Side-chain changes in an antibody Fv designed against a Botrimarina DUF4469 protein

The target was a DUF4469 domain-containing protein from Botrimarina, with the sequence: MNLSTEAYGAVFAGGSVVLFARVAYSDESLVAPGDLSTAVYSVEEIDPCGVVDPVPVTGHTNVAVSPASLLSVGLETGSPWDVDEEGFNFRHEIDITAAPAFATAGKSYRIRFVLTPTAGQPIVVRFLIEAL

The starting Fv, its heavy (H:) and light (L:) chains each numbered sequentially, was: VH: DVQLQESGPSLVKPSQTLSLTCSVTGDSITNDSWSWIRKFPGNRLEYMGFVDAFGETTYNPSLKSRISITRDTSKNQYYLDLNSVTTEDTATYYCANLAGVYWGQGTLVTVSA VL: DIVLTQSPATLSVTPGNSVSLSCRASQSVSDLLHWYQQKSHESPRLLIKYATTLESGIPSRFSGSGSGTDFTLSINSVETEDFGMYFCQQLASSPYTFGGGTKLEIK

Predicted structure:
Amino acid sequence: MNLSTEAYGAVFAGGSVVLFARVAYSDESLVAPGDLSTAVYSVEEIDPCGVVDPVPVTGHTNVAVSPASLLSVGLETGSPWDVDEEGFNFRHEIDITAAPAFATAGKSYRIRFVLTPTAGQPIVVRFLIEAL
Amino acid sequence: DVQLQESGPSLVKPSQTLSLTCSVTGDSITNDSWSWIRKFPGNRLEYMGFVDAFGETTYNPSLKSRISITRDTSKNQYYLDLNSVTTEDTATYYCANLAGVYWGQGTLVTVSA
Amino acid sequence: DIVLTQSPATLSVTPGNSVSLSCRASQSVSDLLHWYQQKSHESPRLLIKYATTLESGIPSRFSGSGSGTDFTLSINSVETEDFGMYFCQQLASSPYTFGGGTKLEIK
């Protein structure tokens, strides 16, 4: 039961972003905060053409987040979620107070969350972000 | 039930490499992140590093030139190599998962001539 | 590295009384702080995860509070099996450092 999702967005360079997703198992049941033992994210600068290897973003590698702050038990609806009417259960704002995450206009960044359940395989949630 | 057990030599000479094994039972090491932590005389704990579920490593910068953490998924084991040891590396070494829920019993390694 | 300062270094208590142990971080760690107990000749035991969440199987007399830089582990009505070392650990920034520990001992 391994899940990977990917979302796309944009942010002004030097700013931050609030990330939203619906994270579910393959049977479409929602991943709950109580299911997870840990959650971490990493940000890499990527070449969308795949020619240059990804470059880790300093200060944004294996950054832990608490499962209870990351996921809600049920789906929430409303702005800014406009993907569908079902809603989202995943929300996180990348903290840039200590180090920028999306510093260079024109660059693409991949944010990868690895959610480790108390039992079972890791769940990966990815966001592809263009800095403007 | 997940269980961790450290194994390796209890005595290592200065300048040699300290090599330890953590054997994991009850879960696949590809399902979690796995750490090495050591406790010095005087009850000071030091986080040494970890290997994640995908085989990527993160090390304490103070050890980065000397430390290597690797794994063998077919044996369900992960390993610590600490190069060029000195008597200051004398400690009890623990393996643990990243969340801190599962710990081995610890193994005392003494570095002495 | 984020430094965690635990106080007091030693806390003497008569069983049945309540105590609080302090952990202070050199910079904000949000709620990414765990508390461990370690008795002599044993491995650390996770008590509290994410500052306030009690780990499964840990008695309800243990509780955690705080966020940011100031954290407290409270033990309501200390029992004889509670004596030993207590450590905090931050997971906000690698390396995931530990505090220097508080020894809880019988008065």

All structures and effects described here were computed, and are plausible predictions that no experiment has verified.

The first round combined H:p.Asn31Ser, L:p.Leu32Arg and L:p.Ser93Ile, and was predicted to weaken binding greatly relative to the starting design. H:Asn31 had rested against target Gly120 and Gln121, and L:Leu32 against target Ala64 and Val65, while L:Ser93 had no stable partner. The variant could not be placed reliably on the target. Arginine may have suited the small nonpolar patch poorly, but its effect was not isolated.

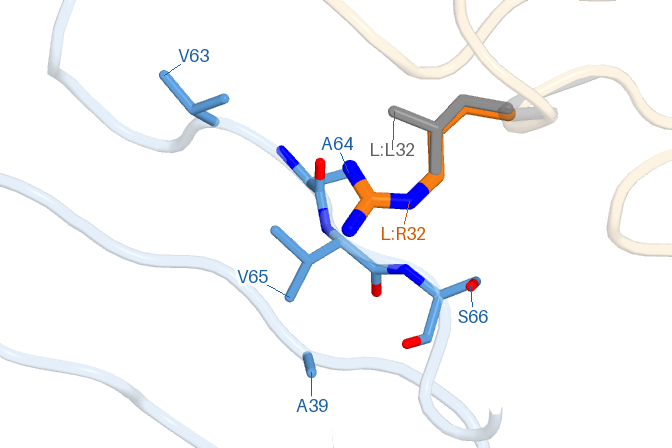
L:p.Leu32Arg overlaid on the earlier pose near target Ala64 and Val65, with the old side chain gray, the new one orange and target residues blue. Only one of the repeated predictions is pictured each time, with dashes for its possible hydrogen bonds; only those that persist from model to model count as bonds in the text.

In the second round, H:p.Phe54Tyr, H:p.Thr58Tyr and L:p.Tyr50Met made predicted binding much weaker. H:Phe54 had covered target Val114 and Val124, and H:Thr58 had hydrogen-bonded to target Asn62. L:Tyr50 had hydrogen-bonded to the backbone of target Ser37 while lying against Ser66 and Pro67. The new contacts were uncertain, although methionine offered neither tyrosine's hydroxyl nor its ring.

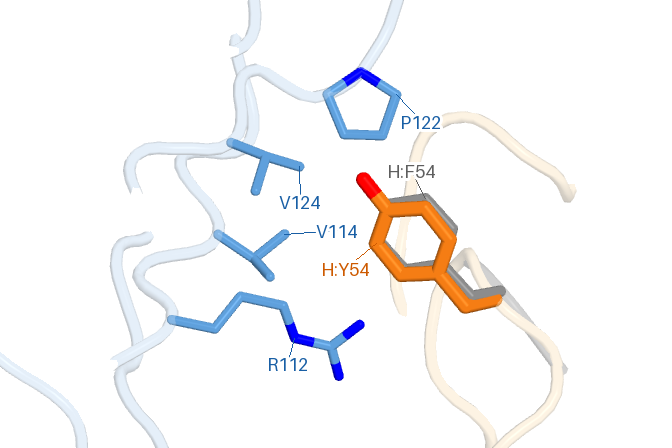
H:p.Phe54Tyr overlaid on the earlier pose beside target Val114 and Val124.

The third round, H:p.Asn31Phe alone, was predicted to weaken binding sharply. The contact with target Gly120 and Gln121 gave way to an ill-defined complex, suggesting that this loop accommodated a small polar amide more readily than a bulky ring.

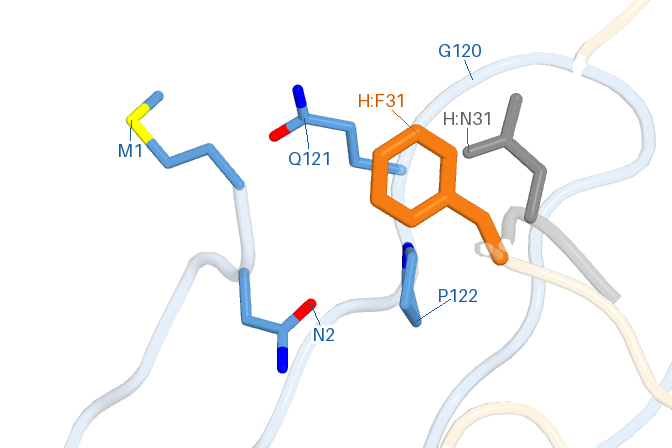
H:p.Asn31Phe with target Gly120, Gln121 and Pro122.

L:p.Asp31Gln, L:p.Leu32Pro and L:p.Tyr50Met followed in the fourth round, with far weaker binding predicted. L:Asp31 had hydrogen-bonded to target Ser66, so all three changes affected residues facing target Ala64 to Pro67. No dependable pose emerged, perhaps because the hold on that whole stretch was disturbed.

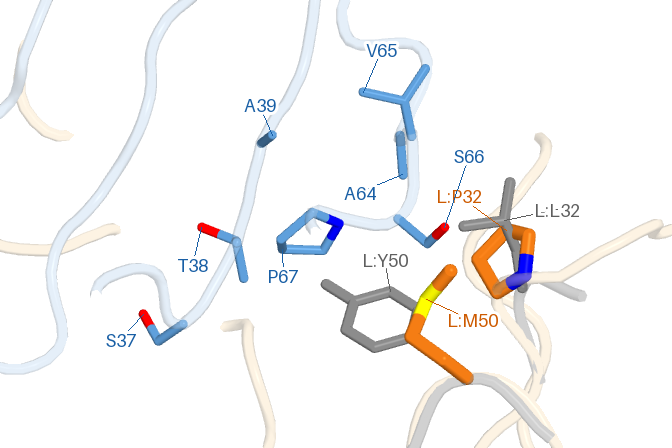
L:p.Tyr50Met and L:p.Leu32Pro overlaid on the earlier pose near target Ser37 and Ala64 to Pro67.

The fifth round introduced H:p.Ala53Tyr, L:p.Leu32Gly and L:p.Tyr50Pro, which were predicted to weaken binding severely. H:Ala53 had only grazed target Pro122, whereas the two light-chain residues had packed along target Ala64 to Pro67. The new arrangement was unresolved, but glycine and proline removed packing surface and may also have reshaped the loops.

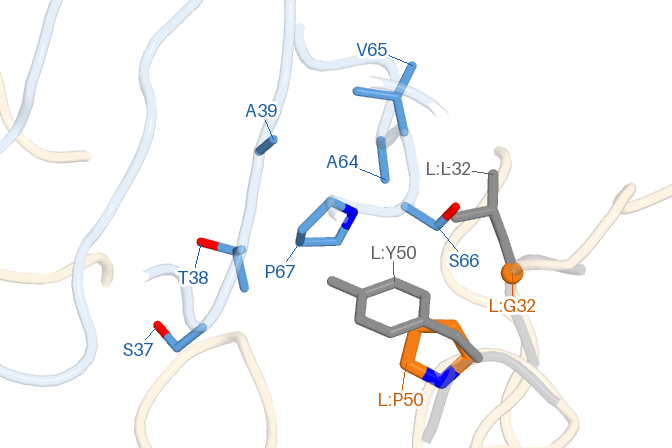
L:p.Tyr50Pro and L:p.Leu32Gly overlaid on the earlier pose near target Ser37 and Ala64 to Pro67.

H:p.Asp32Glu, in the sixth round, was predicted to weaken binding. The aspartate had lain against target Thr116, and the glutamate's contacts could not be assigned. Since the charge was preserved, the extra methylene was the likely difficulty.

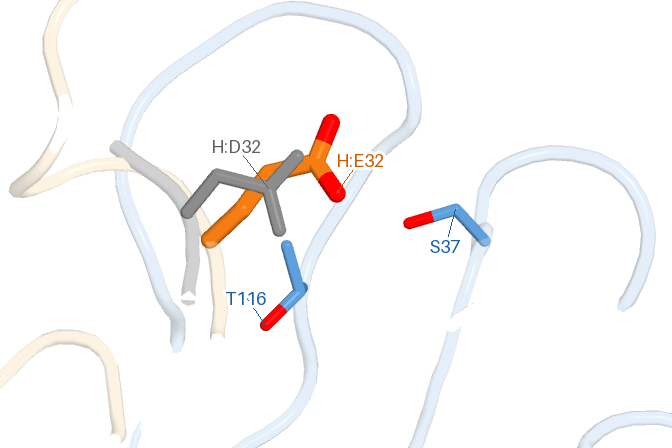
H:p.Asp32Glu with target Ser37 and Thr116.

The seventh round joined H:p.Asp32Glu to L:p.Leu32Met and L:p.Leu91Ile, and predicted binding weakened greatly. L:Leu91 had brushed target Ala64, against which L:Leu32 also sat. No trustworthy pose was found, but the larger loss than with glutamate alone suggested that shape mattered here as well as hydrophobicity.

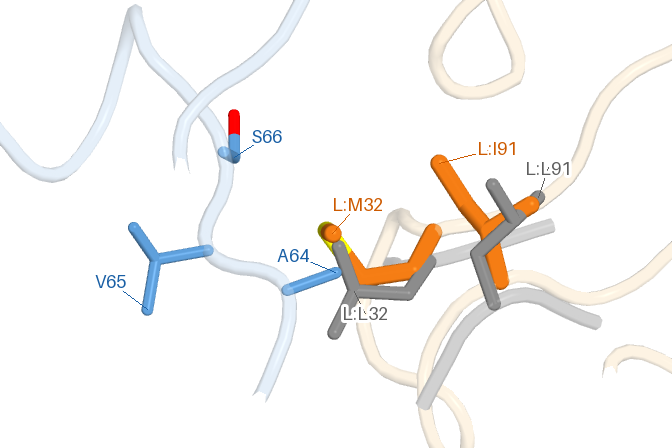
L:p.Leu32Met and L:p.Leu91Ile with target Ala64, Val65 and Ser66.

For the eighth round, comprising H:p.Ala53Gln, H:p.Ala99Arg and L:p.Tyr50Gly, the prediction was much weaker binding. H:Ala99 and L:Tyr50 had both met target Ser37. Arginine could have crowded that site while glycine gave up the tyrosine's contacts, though the complex was too uncertain to confirm either idea.

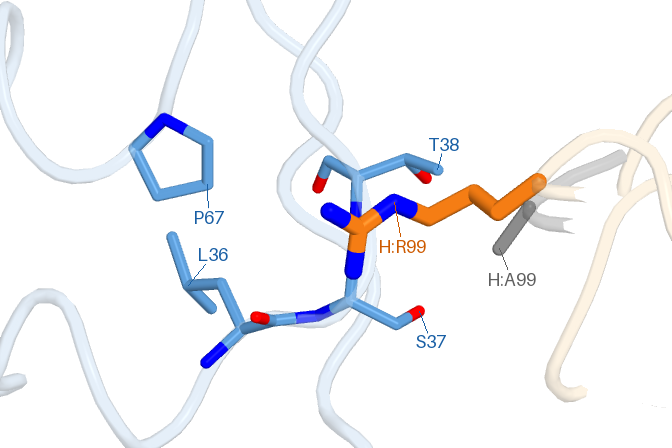
H:p.Ala99Arg overlaid on the earlier pose near target Leu36, Ser37 and Thr38.

In the ninth round, H:p.Phe50Gln, H:p.Thr58Asn and L:p.Tyr50Leu were together predicted to weaken binding markedly. H:Phe50 and H:Thr58 had held target Asn62 by packing and hydrogen bonding, respectively. With the tyrosine at target Ser37 also replaced and no reliable placement, the loss could not be traced to one site.

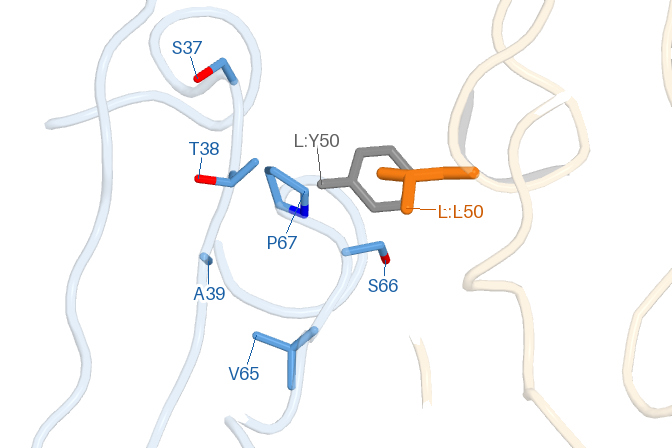
L:p.Tyr50Leu overlaid on the earlier pose near target Ser37, Ser66 and Pro67.

The tenth round, H:p.Phe54Val, left predicted binding essentially unchanged. Valine kept the contact with target Val114 but lost Val124. Meanwhile H:Ala53 settled against target Pro122, and H:Glu56 came close to the like-charged target Glu44. These gains and losses may have cancelled, and the starting design remained the running best.

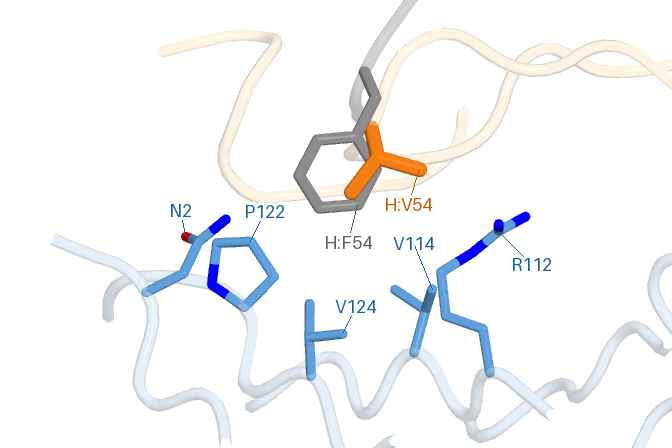
H:p.Phe54Val with target Val114, Pro122 and Val124.

The eleventh round combined H:p.Thr30Leu, H:p.Phe54Val and H:p.Glu56Ile, and was predicted to strengthen binding. H:Glu56 had lacked a steady partner, whereas H:Ile56 hydrogen-bonded through its backbone to target Asn62, against which H:Asp52 now also packed. H:Val54 met target Val114 and H:Ala53 met target Pro122, which H:Leu30, like the threonine before it, only skimmed. As valine alone had been neutral, removing the negative charge near target Glu44 plausibly helped, although the changes at H:30 and H:56 were not separated. All three were carried forward in the new running best.

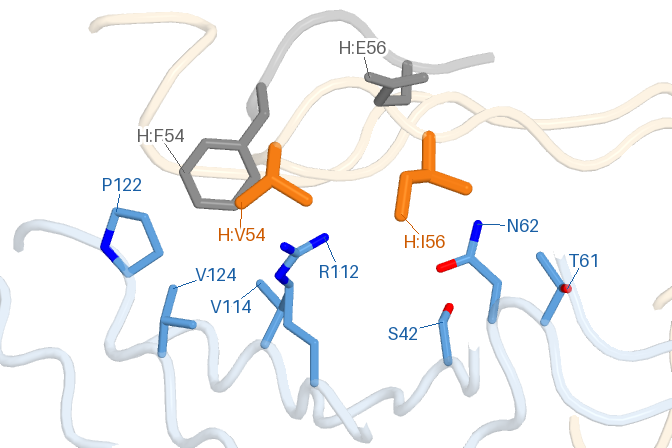
H:p.Phe54Val and H:p.Glu56Ile with target Asn62, Val114 and Pro122.

With H:p.Leu30Ile, H:p.Ser33Tyr and L:p.Tyr50Asn, the twelfth round was predicted to weaken binding greatly. H:Leu30 and H:Ser33 had made only glancing contact with target Pro122 and Thr116, respectively. The variant had no well-defined pose; tyrosine may have been too large at H:33, or asparagine too short to bridge target Ser37 and Pro67.

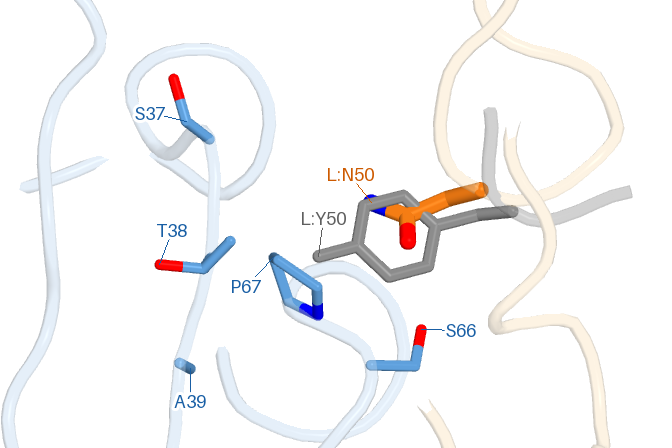
L:p.Tyr50Asn with target Ser37, Ser66 and Pro67.

L:p.Pro95Thr, the sole change of the thirteenth round, was predicted to strengthen binding greatly and joined the running best. Neither residue touched the target consistently, so the contacts did not explain the gain. Releasing proline's backbone constraint might have altered the third light-chain hypervariable loop favorably.

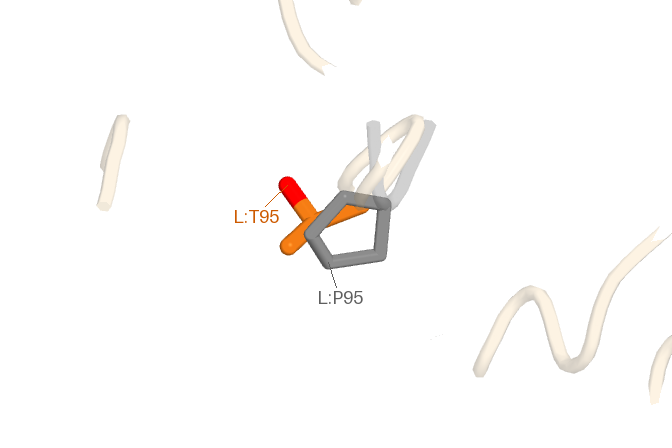
L:p.Pro95Thr, with no target residue near enough to be drawn.

In the fourteenth round, L:p.Tyr50Thr weakened predicted binding drastically. The tyrosine's bond to the target Ser37 backbone and its packing against Ser66 and Pro67 had no identifiable replacement. This change isolated the position, and implied that a hydroxyl was insufficient without the ring's reach and surface, in keeping with every earlier replacement there.

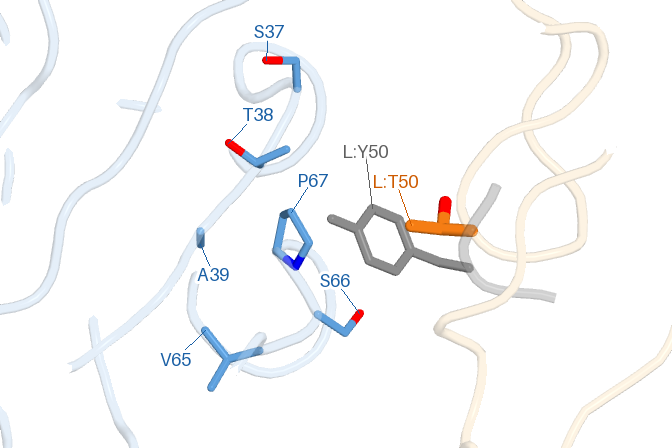
L:p.Tyr50Thr with target Ser37, Ser66 and Pro67.

The fifteenth round brought H:p.Leu30Tyr, H:p.Asn31Leu and H:p.Thr57Arg, which were predicted to weaken binding. H:Leu31 packed against target Gln121 and Pro122, which the asparagine by then touched only lightly. H:Tyr30 and H:Arg57 stayed at the margins of target Pro122 and Asn62, respectively. However, H:Asp52 lost its packing against target Asn62, which may have outweighed the gain.

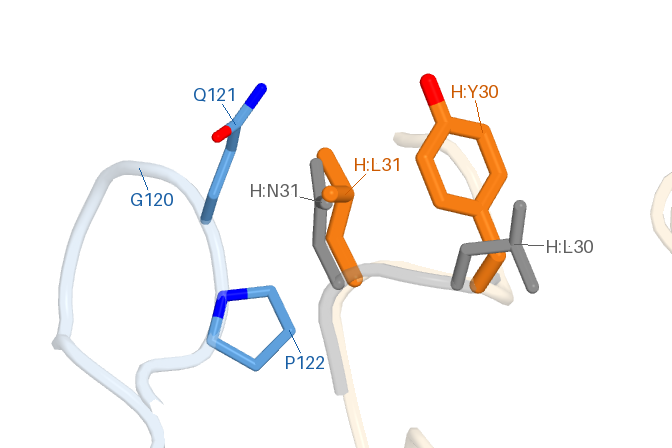
H:p.Asn31Leu and H:p.Leu30Tyr with target Gly120, Gln121 and Pro122.

For H:p.Val54Gln, in the sixteenth round, far weaker binding was predicted. Valine had rested on target Val114, while the glutamine variant could not be positioned with confidence. A polar amide probably suited this hydrophobic patch poorly, since phenylalanine and valine had both been tolerated.

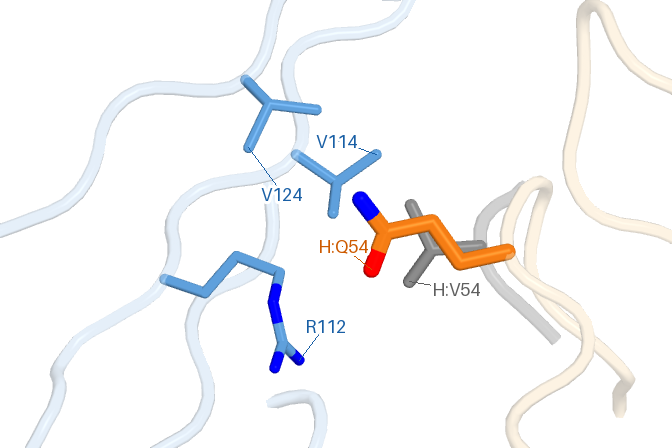
H:p.Val54Gln overlaid on the earlier pose near target Arg112, Val114 and Val124.

The best design overall came from the thirteenth round and carried H:p.Thr30Leu, H:p.Phe54Val, H:p.Glu56Ile and L:p.Pro95Thr. It was predicted to bind far more strongly than the starting design, with moderate confidence in its modelled interface. Its sequence was: VH: DVQLQESGPSLVKPSQTLSLTCSVTGDSILNDSWSWIRKFPGNRLEYMGFVDAVGITTYNPSLKSRISITRDTSKNQYYLDLNSVTTEDTATYYCANLAGVYWGQGTLVTVSA VL: DIVLTQSPATLSVTPGNSVSLSCRASQSVSDLLHWYQQKSHESPRLLIKYATTLESGIPSRFSGSGSGTDFTLSINSVETEDFGMYFCQQLASSTYTFGGGTKLEIK

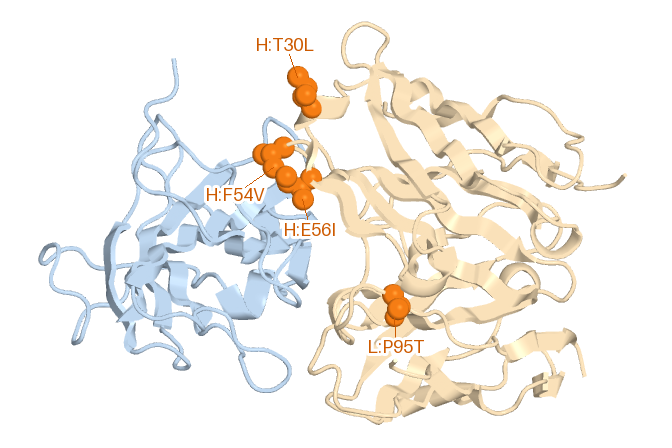
The whole final complex, with the target pale blue, the binder pale orange and side chains that differ from the start as orange spheres.

Taken together, the predictions favored a binder that engaged three areas of the target. Around target Ser37 and Ala64 to Pro67, the clearest preference was for the ring and hydroxyl of L:Tyr50. It was supported by a hydrogen-bonding L:Asp31, an aliphatic L:Leu32 and a small H:Ala99, none of which was varied alone, and by H:Leu98 against target Thr38. Target Asn62 was held by the ring of H:Phe50 and by hydrogen bonds from H:Asp52, H:Thr58 and the H:Ile56 backbone. Target Val114 and Pro122 were matched by nonpolar residues at H:54 and H:53.

The predictions also favored threonine over proline at L:95 and, less certainly, an uncharged residue at H:56. They argued against replacing L:Tyr50, placing a polar amide at H:54 or a bulky ring at H:31, lengthening H:Asp32, and trading the packing around target Asn62 for contacts at the edge of the site.